# Reshaping a nanobody against MAGT1

The target is the thioredoxin domain of human MAGT1: WTNKRPVIRMNGDKFRRLVKAPPRNYSVIVMFTALQLHRQCVVCKQADEEFQILANSWRYSSAFTNRIFFAMVDFDEGSDVFQMLNMNSAPTFINFPAKGKPKRGDTYELQVRGFSAEQIARWIADRTD

The starting nanobody, numbered sequentially like the target: EVQLVESGGGLVQPGRSLTLSCAASGFTLGDDWTGWYRQAPGKQRELVAAIEGSSTDYADSVKGRFTISRDNAKNSIYLQMNSLRPEDTALYYCARAVSEPDGGMQFYWGQGTQVTVSS

Modelled complex:
């Protein structure tokens, strides 16, 4: 029960406790999504599949997995976070750096770059170096 | 142009009632998800009430006192707030979430209307 989950599922309380609350010595890449079936967000499903691939690969790569965590917040479990962040669309990927607030490049430009695991990984490498 | 404009906030005494309105323009509400959020000073934002189709959902703290409704003829969402308490003091936001066939989910947020419950 504790030996899985490359991507941590968070509601609003968990997001505030683990991502917003200082101090932190790690970054969190968060996918904001809406996966409930009736919402028919096909792009959300596709992005979730790629994000799972990415998180699994990153944990076994040469990068330090203990400095970067992967999480997801679903609209139907954490809509208060969506409102707090003034979220305009889903899926959206945001890097929450260990120090300070996310800056302009910390939001992944999905409409421009697509949602393949490789493109997201390149973006993360740029944000963490 | 898609807009959500809240109105109906104000100062009221405890135990009184207030109706918030959220007027939609640039789109037809239909059966899409719409809801009301609030944020009190020093508190976390919380979803107060939501309506999608015929389904409604409420925060435990407002169940039995607040009622969300939709009037598609007026393209508006309402929040009827009865038996108001000082802890209902907050900035209240209207919101909409809609699925797009080609792009995922789109969210729209209003500017907020202040409700103050005080003696």
């Amino acid at each position: 029960w504790t030996n899985k989950r490359p991507v941590i599922r968070m509601n609003g309380d968990k997001f505030r406790r683990l991502v917003k609350a200082p101090p932190r010595n790690y970054s969190v890449i968060v996918m904001f999504t809406a996966l409930q079936l009736h919402r028919q967000c096909v792009v959300c499903k596709q992005a979730d599949e790629e994000f799972q691939i990415l998180a699994n690969s990153w944990r076994y790569s040469s990068a330090f997995t203990n400095r970067i965590f992967f999480a997801m917040v679903d609209f139907d479990e954490g809509s208060d976070v969506f409102q707090m962040l003034n979220m305009n669309s889903a899926p959206t990927f945001i890097n929450f750096p260990a120090k300070g607030k996310p800056k302009r490049g910390d939001t992944y430009e999905l409409q421009v770059r697509g949602f393949s695991a490789e493109q997201i990984a390149r973006w993360i490498a740029d944000r963490t170096d | 142009e898609v807009q959500l404009v809240e109105s109906g906030g104000g100062l009221v005494q405890p135990g009184r009632s207030l109706t918030l309105s959220c007027a939609a323009s640039g789109f037809t509400l239909g059966d899409d998800w719409t809801g009301w959020y609030r944020q009190a000073p020093g508190k976390q934002r919380e979803l107060v009430a939501a309506i999608e189709g015929s389904s409604t959902d409420y925060a435990d703290s407002v169940k039995g006192r607040f009622t969300i409704s939709r009037d598609n003829a007026k393209n508006s969402i309402y929040l009827q707030m009865n038996s108001l308490r000082p802890e209902d003091t907050a900035l209240y936001y209207c919101a909409r979430a809609v699925s797009e066939p080609d792009g995922g989910m789109q969210f729209y947020w209003g500017q907020g209307t202040q409700v103050t419950v005080s003696s």

Every structure here, and every gain, loss or neutral effect, is a computational estimate rather than a measurement.

## CDR3 and its neighbouring loops

Q: What does Gly104→Tyr + Phe107→Val do in the nanobody's CDR3?

A: Predicted binding is about unchanged, so the starting design remains the baseline. Tyr104 reaches target Val43, Pro91, Leu110 and Gln111, where glycine offered little, while Val107 gives up packing against target Phe82, Met87, Ser89 and Ala90. The two effects may cancel.

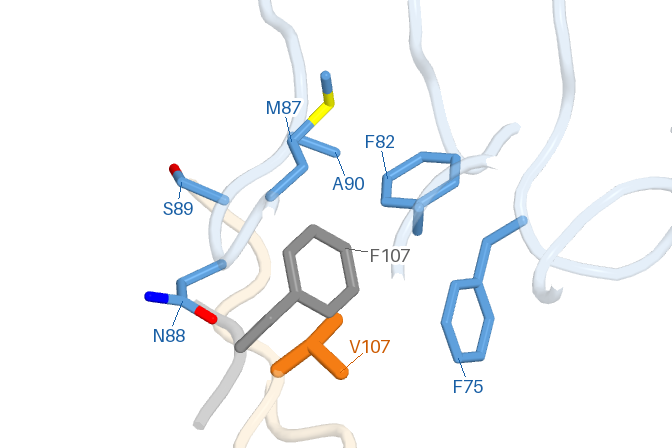
Phe107→Val near target Phe75, Phe82 and Asn88, with the old side chain gray, the new one orange and target residues blue. In every panel, a dashed line is a polar contact in that particular model; the text counts only contacts that most of the models share.

Q: How does Trp33→Met + Ala97→Val + Ser99→Tyr + Phe107→Leu fare, spanning CDR1 and CDR3?

A: Predicted binding is greatly reduced. Three of the replaced residues touched target Phe75, but the new complex cannot be modelled reliably, and no single mutation can be blamed.

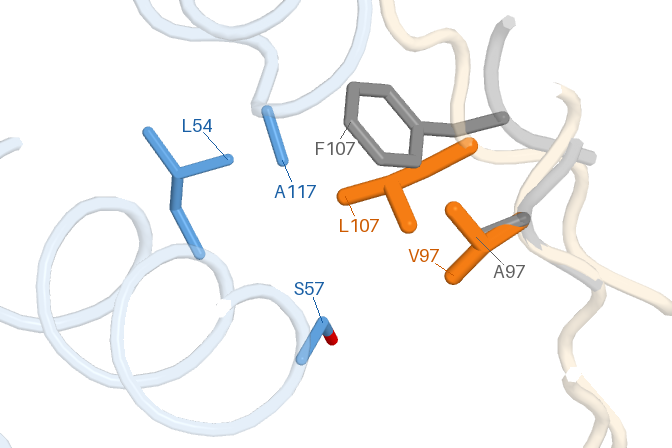
Phe107→Leu + Ala97→Val near target Leu54, Ser57 and Ala117, with the baseline superimposed.

Q: What about enlarging two CDR3 residues with Ala97→Leu + Met105→Phe?

A: This is predicted to diminish binding sharply. Ala97 lay against target Phe75, and Met105 against target Arg39, Cys41 and Ala90. Crowding is possible, though the mutant's placement is too uncertain to tell.

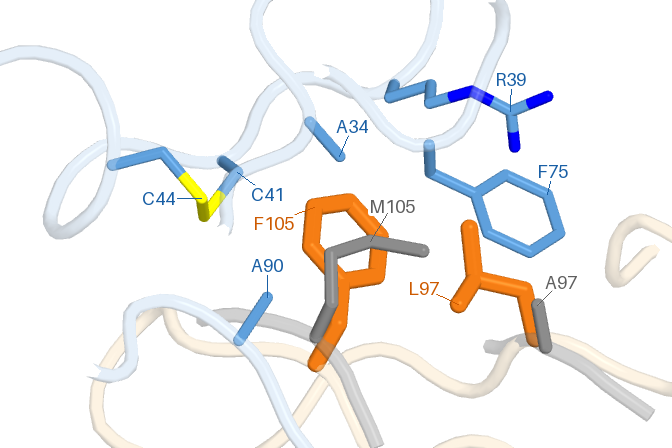
Ala97→Leu + Met105→Phe near target Arg39, Cys41 and Phe75.

Q: What happens with Phe107→Val alone?

A: Predicted binding falls steeply, and no dependable pose emerges. Valine removes a ring that spanned target Phe75, Phe82 and Met87 through Ala90. This suggests that Tyr104 compensated for the loss in the first step.

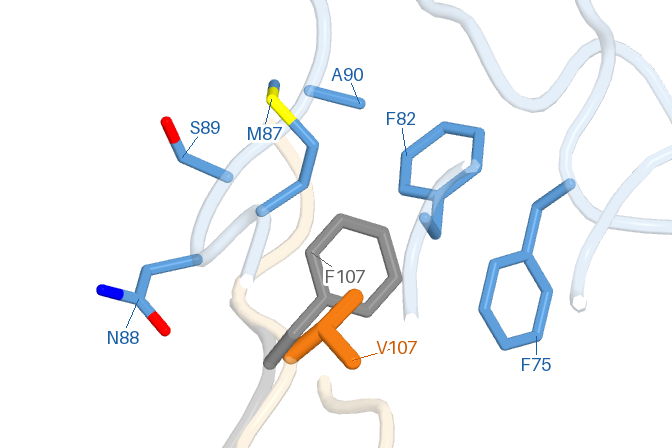
Phe107→Val near target Phe75, Phe82 and Met87.

Q: And Trp33→Tyr + Ala97→Pro + Met105→Leu + Gln106→Ile?

A: The set is predicted to diminish binding greatly. Isoleucine cannot reproduce Gln106's side-chain hydrogen bond to the target's Asn88 backbone, and proline constrains the base of CDR3. Without a trustworthy structure, these are only possible causes.

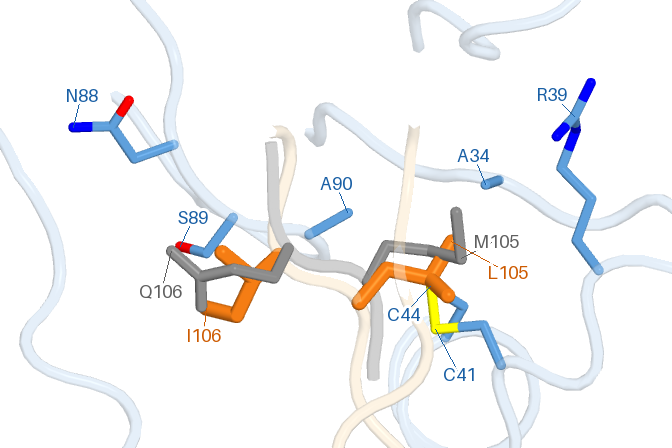
Met105→Leu + Gln106→Ile near target Cys41, Asn88 and Ala90.

Q: Does shortening one CDR3 side chain, Gln106→Ser, matter?

A: Predicted binding is probably reduced. Serine only grazes target Asn88 and Ser89, and seems too short to keep glutamine's hydrogen bond. The binder's Arg45 also loses a hydrogen bond to target Gln83.

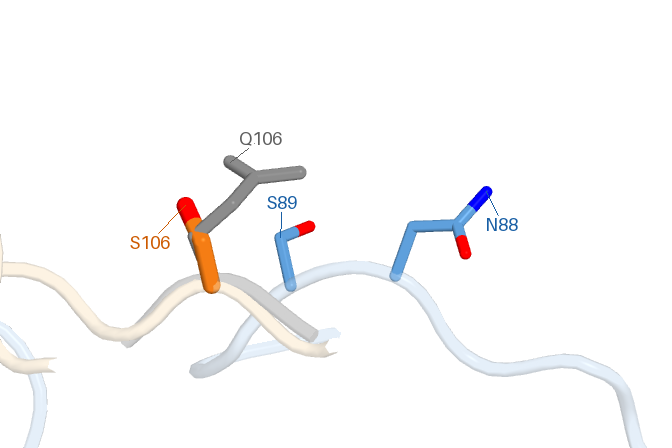
Gln106→Ser beside target Asn88 and Ser89.

Q: How does CDR3 respond to Ser99→Gln + Gly104→Tyr + Gln106→Pro + Phe107→Val?

A: Predicted binding is much reduced. Beyond the first step's neutral pair, this replaces Ser99 and Gln106, which hydrogen-bonded to the target backbone at Arg39 and Asn88. Those bonds may matter, but the new contacts are uncertain.

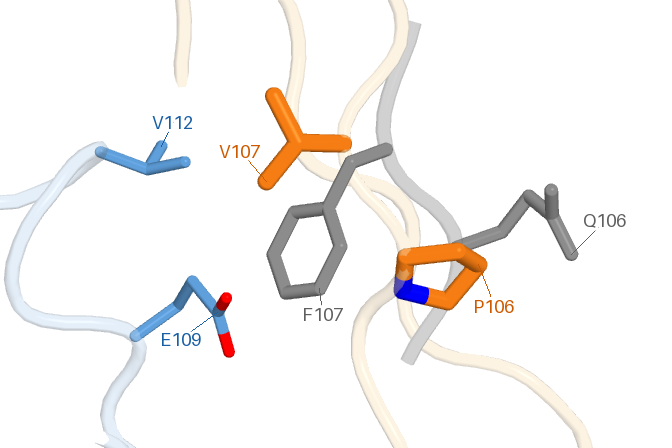
Gln106→Pro + Phe107→Val near target Glu109 and Val112, with the baseline superimposed.

Q: What of Glu52→Gln + Ser99→Trp, in CDR2 and CDR3?

A: The pair is predicted to diminish binding severely. Glu52 hydrogen-bonded to target His38 and formed a salt bridge with target Arg39. Glutamine lacks that charge, and tryptophan is far bulkier than Ser99. Either could contribute, as no clear binding mode remains.

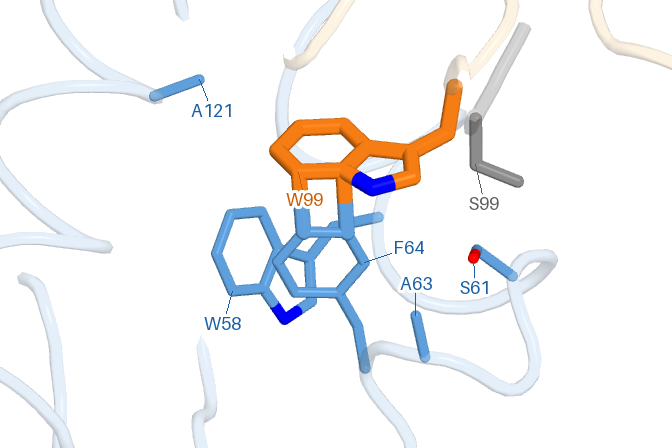
Ser99→Trp near target Trp58 and Phe64, with the baseline superimposed.

Q: What comes of the conservative pair Trp33→Tyr + Met105→Leu?

A: Predicted binding is reduced. Tyr33 still touches target Phe75. Leu105 keeps the backbone hydrogen bond with target Ala90 but trades packing on target Cys41 and Ala90 for Phe75, so its branched shape may fit less well.

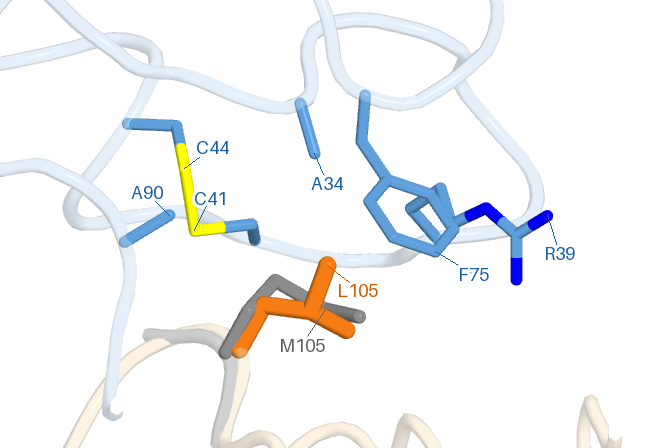
Met105→Leu near target Arg39, Cys41, Phe75 and Ala90.

## The stretch along target Asn88 to Pro91

Q: What does Gly104→Tyr + Gln106→Met do to the starting design?

A: It is predicted to boost binding, and both mutations enter the baseline. Tyr104 again covers the largely nonpolar patch of target Val43, Pro91, Leu110 and Gln111. Met106 exchanges the hydrogen bond to target Asn88 for packing against Ser89. The added ring is a plausible contributor, though this step does not separate the two.

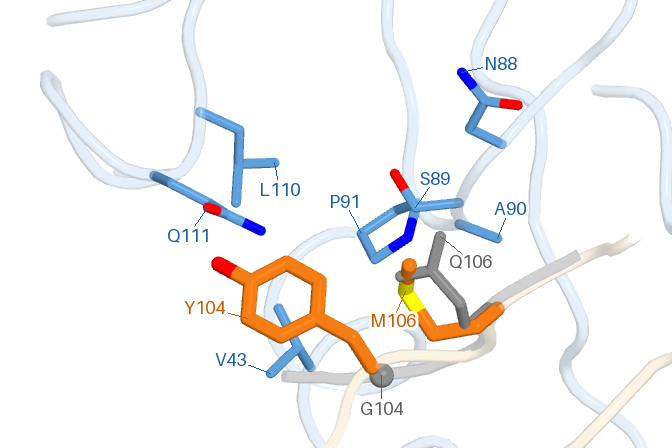
Gly104→Tyr + Gln106→Met near target Val43, Ser89, Pro91 and Leu110.

Q: From there, how does Met106→Ser + Phe107→Tyr perform?

A: Predicted binding is reduced. Tyr107 keeps phenylalanine's contacts, but Ser106 loses the packing on target Ser89, and the binder's Glu52 loses its bond to target His38. Placing a hydroxyl among nonpolar residues may carry a further cost.

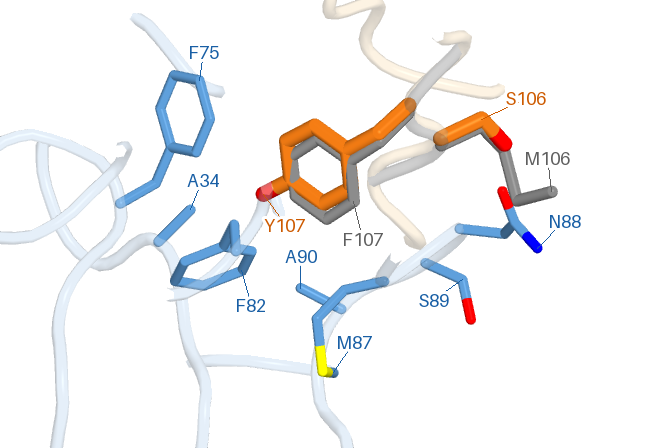
Met106→Ser + Phe107→Tyr near target Phe75, Phe82 and Ser89.

Q: What does Phe107→Val do with Tyr104 and Met106 present?

A: It is predicted to diminish binding sharply. The ring against target Phe75 and Phe82 is gone, and the nanobody has no settled position. Tyr104 apparently cannot offset this in every setting.

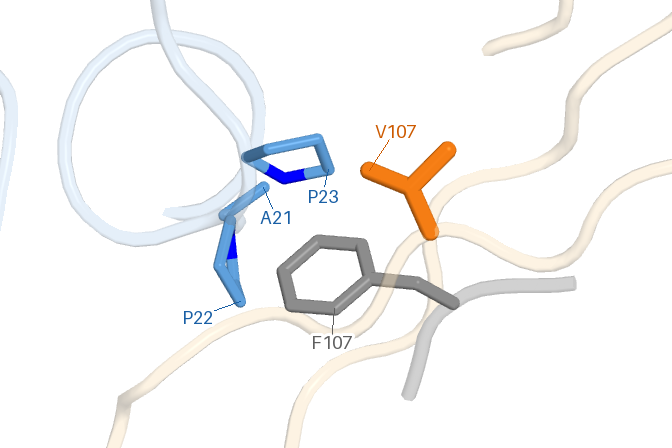
Phe107→Val near target Ala21, Pro22 and Pro23, with the baseline superimposed.

## Around target Arg39 and Phe75

Q: And the combination Trp33→Glu + Ala97→Leu + Met106→Ser + Phe107→Val?

A: Predicted binding is improved, and all four are carried forward. In CDR1, Glu33 replaces tryptophan's packing with a salt bridge to the positively charged target Arg39. Leu97 touches target Arg39 as well as Phe75. Val107 keeps its contact with Phe75 and adds a hydrogen bond from its backbone to target Asn88, which Ser106 only brushes.

Valine alone was costly on this same baseline, so its companions matter. Perhaps a larger residue at 97 complements smaller ones at 33 and 107 around target Phe75.

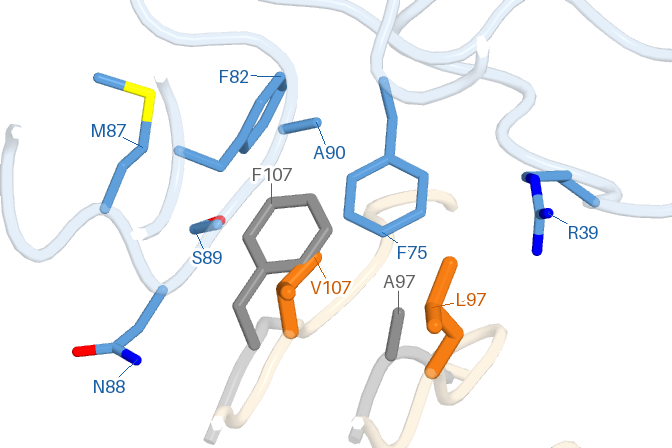
Ala97→Leu + Phe107→Val near target Arg39, Phe75 and Asn88.

Q: What is the effect of Met105→Trp in CDR3?

A: Predicted binding drops a long way. Tryptophan retains methionine's contacts and adds packing on target Ala90, but the binder's Leu97 and Ser99 lose contacts with target Arg39. The double ring may be displacing its neighbours.

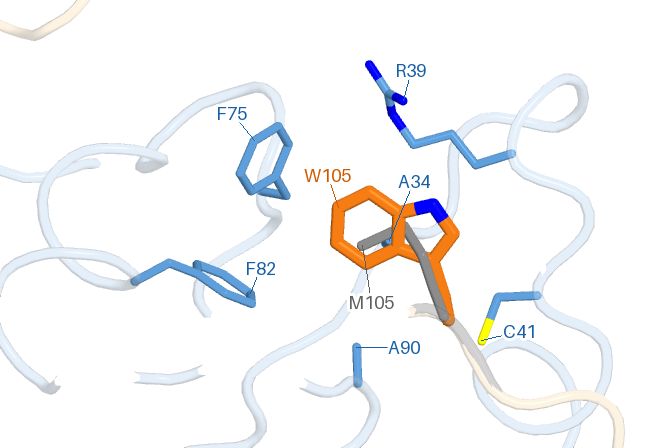
Met105→Trp near target Ala34, Arg39, Cys41 and Phe75.

Q: How about Ser99→Lys + Met105→Phe in the same loop?

A: This pair is predicted to boost binding and joins the baseline. Lys99 lies along target Arg39 and Gln40, hydrogen-bonding to the backbone of His38 where serine bonded to that of Arg39. Phe105 adds target Ala90 to methionine's packing partners, Ala34, Arg39, Cys41 and Phe75.

Tryptophan touched the same set, so ring size may matter, although Lys99 could also account for the gain. Leu97 and Phe105 fared poorly together in the starting design, which suggests they depend on their surroundings.

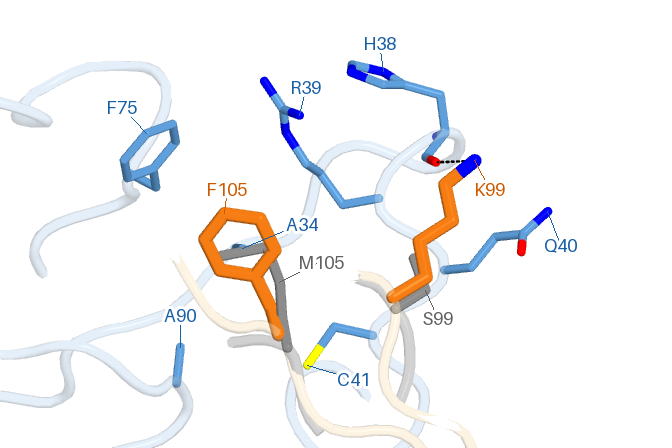
Ser99→Lys + Met105→Phe near target His38, Arg39, Gln40 and Phe75.

Q: What follows from Phe105→Trp + Tyr108→Thr, also in CDR3?

A: Predicted binding is greatly reduced. Trp105 loses packing on target Ala90, and Thr108 gives up a faint contact with target Asn88. The binder's Val107 also parts from target Phe82. Excess bulk at 105 would fit the earlier tryptophan result, but threonine may share the blame.

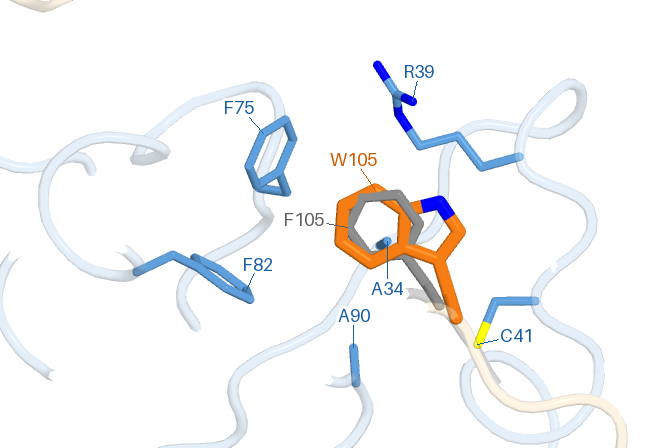
Phe105→Trp near target Phe75, Phe82 and Ala90.

Q: What if four starting residues return, through Leu97→Ala + Lys99→Ser + Phe105→Met + Val107→Phe?

A: The reversal is predicted to diminish binding strongly. Ala97 no longer reaches target Phe75, and Met105 loses packing on target Ala34, Phe75 and Ala90. Phe107 regains target Ser89 and Ala90, apparently too little to compensate.

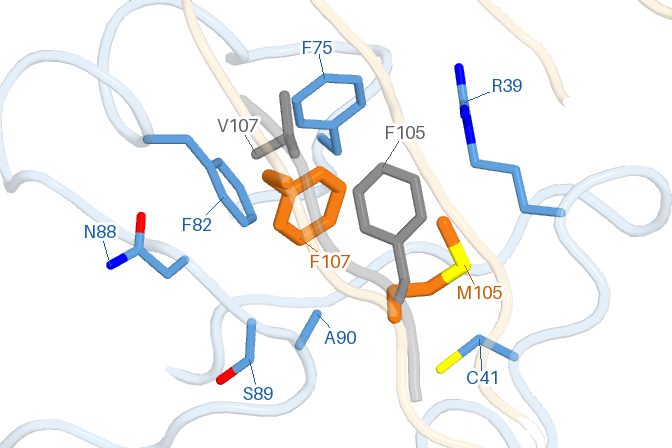
Phe105→Met + Val107→Phe near target Cys41, Phe75 and Phe82.

## The CDR3 tip and CDR1

Q: How does the CDR3 tip take Gly103→Ile + Tyr104→Val?

A: Predicted binding is far lower. Gly103 made backbone hydrogen bonds with target Val42 and Val43, while Tyr104 covered target Val43, Pro91 and Leu110. Isoleucine may resist glycine's backbone shape, and valine has less reach than tyrosine, but there is no reliable structure to confirm either idea.

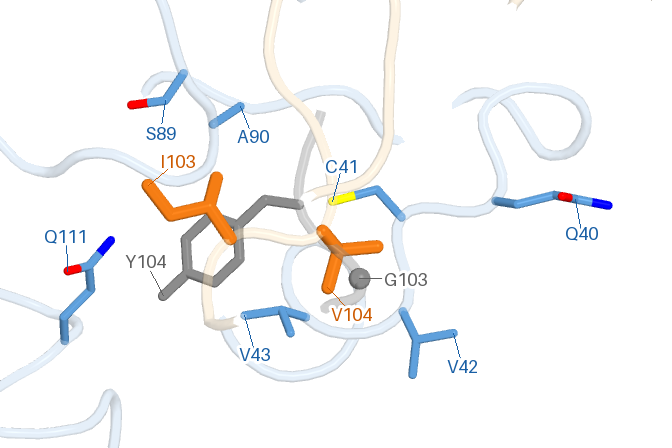
Gly103→Ile + Tyr104→Val near target Val42, Val43 and Gln111.

Q: What does Leu29→Ile do in CDR1?

A: Predicted binding is improved, and the mutation is kept. Neither residue makes a lasting contact with the target, and the binder's Lys99 loses its hydrogen bond to target His38. The contacts do not explain this gain.

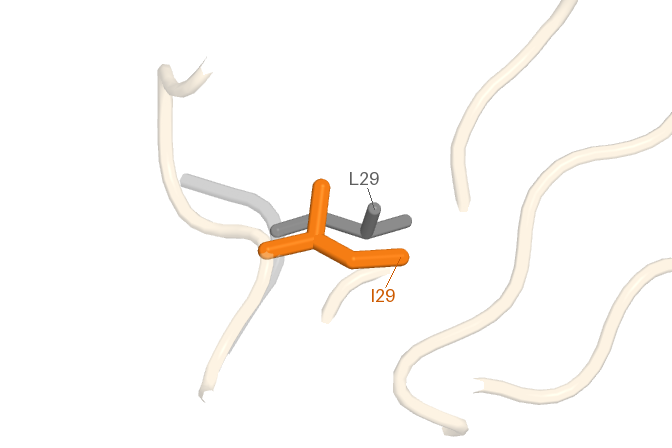
Leu29→Ile, with no target residue close enough to draw.

## The interface as a whole

The best design carries Leu29→Ile + Trp33→Glu + Ala97→Leu + Ser99→Lys + Gly104→Tyr + Met105→Phe + Gln106→Ser + Phe107→Val. Its predicted binding is greatly improved over the start, and its interface is modelled with confidence.

Its sequence is: EVQLVESGGGLVQPGRSLTLSCAASGFTIGDDETGWYRQAPGKQRELVAAIEGSSTDYADSVKGRFTISRDNAKNSIYLQMNSLRPEDTALYYCARLVKEPDGYFSVYWGQGTQVTVSS

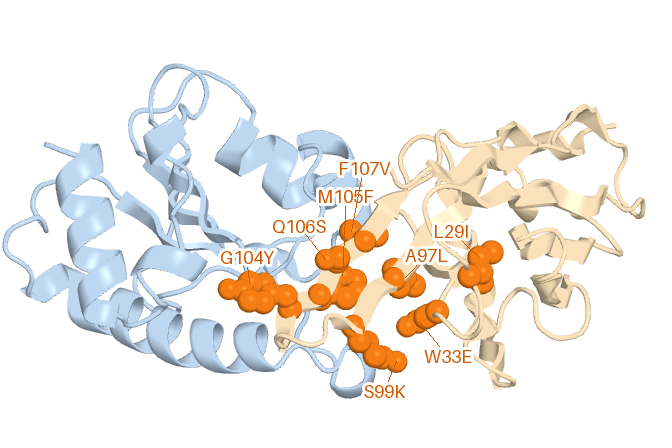
The final complex, with the target pale blue, the binder pale orange and side chains that differ from the start as orange spheres.

The predictions favor a CDR3 that hydrogen-bonds to MAGT1 backbone to backbone: binder Gly103 with target Val42 and Val43, binder 105 with target Ala90, and binder 107 with target Asn88. Tyrosine at 104 extends this footprint over target Val43, Pro91 and Leu110.

Around target Phe75, they favor a matched hydrophobic set of Leu97, Phe105 and Val107, supported by framework Tyr37 and Trp109. Target Arg39 is met by an acidic Glu33 and the long side chain of Lys99, while framework Gln39, Gln44 and Arg45 supply hydrogen bonds to target Asp80, Asp13 and Gln83. Ile29 is favored without touching the target.

The predictions argue against tryptophan at 105, against replacing Gly103 and Tyr104 together with branched residues, and against shrinking Phe107 on its own. Above all, they favor choosing the side chains around target Phe75 and Arg39 as a group, since a residue that is costly beside one set of neighbours can suit another.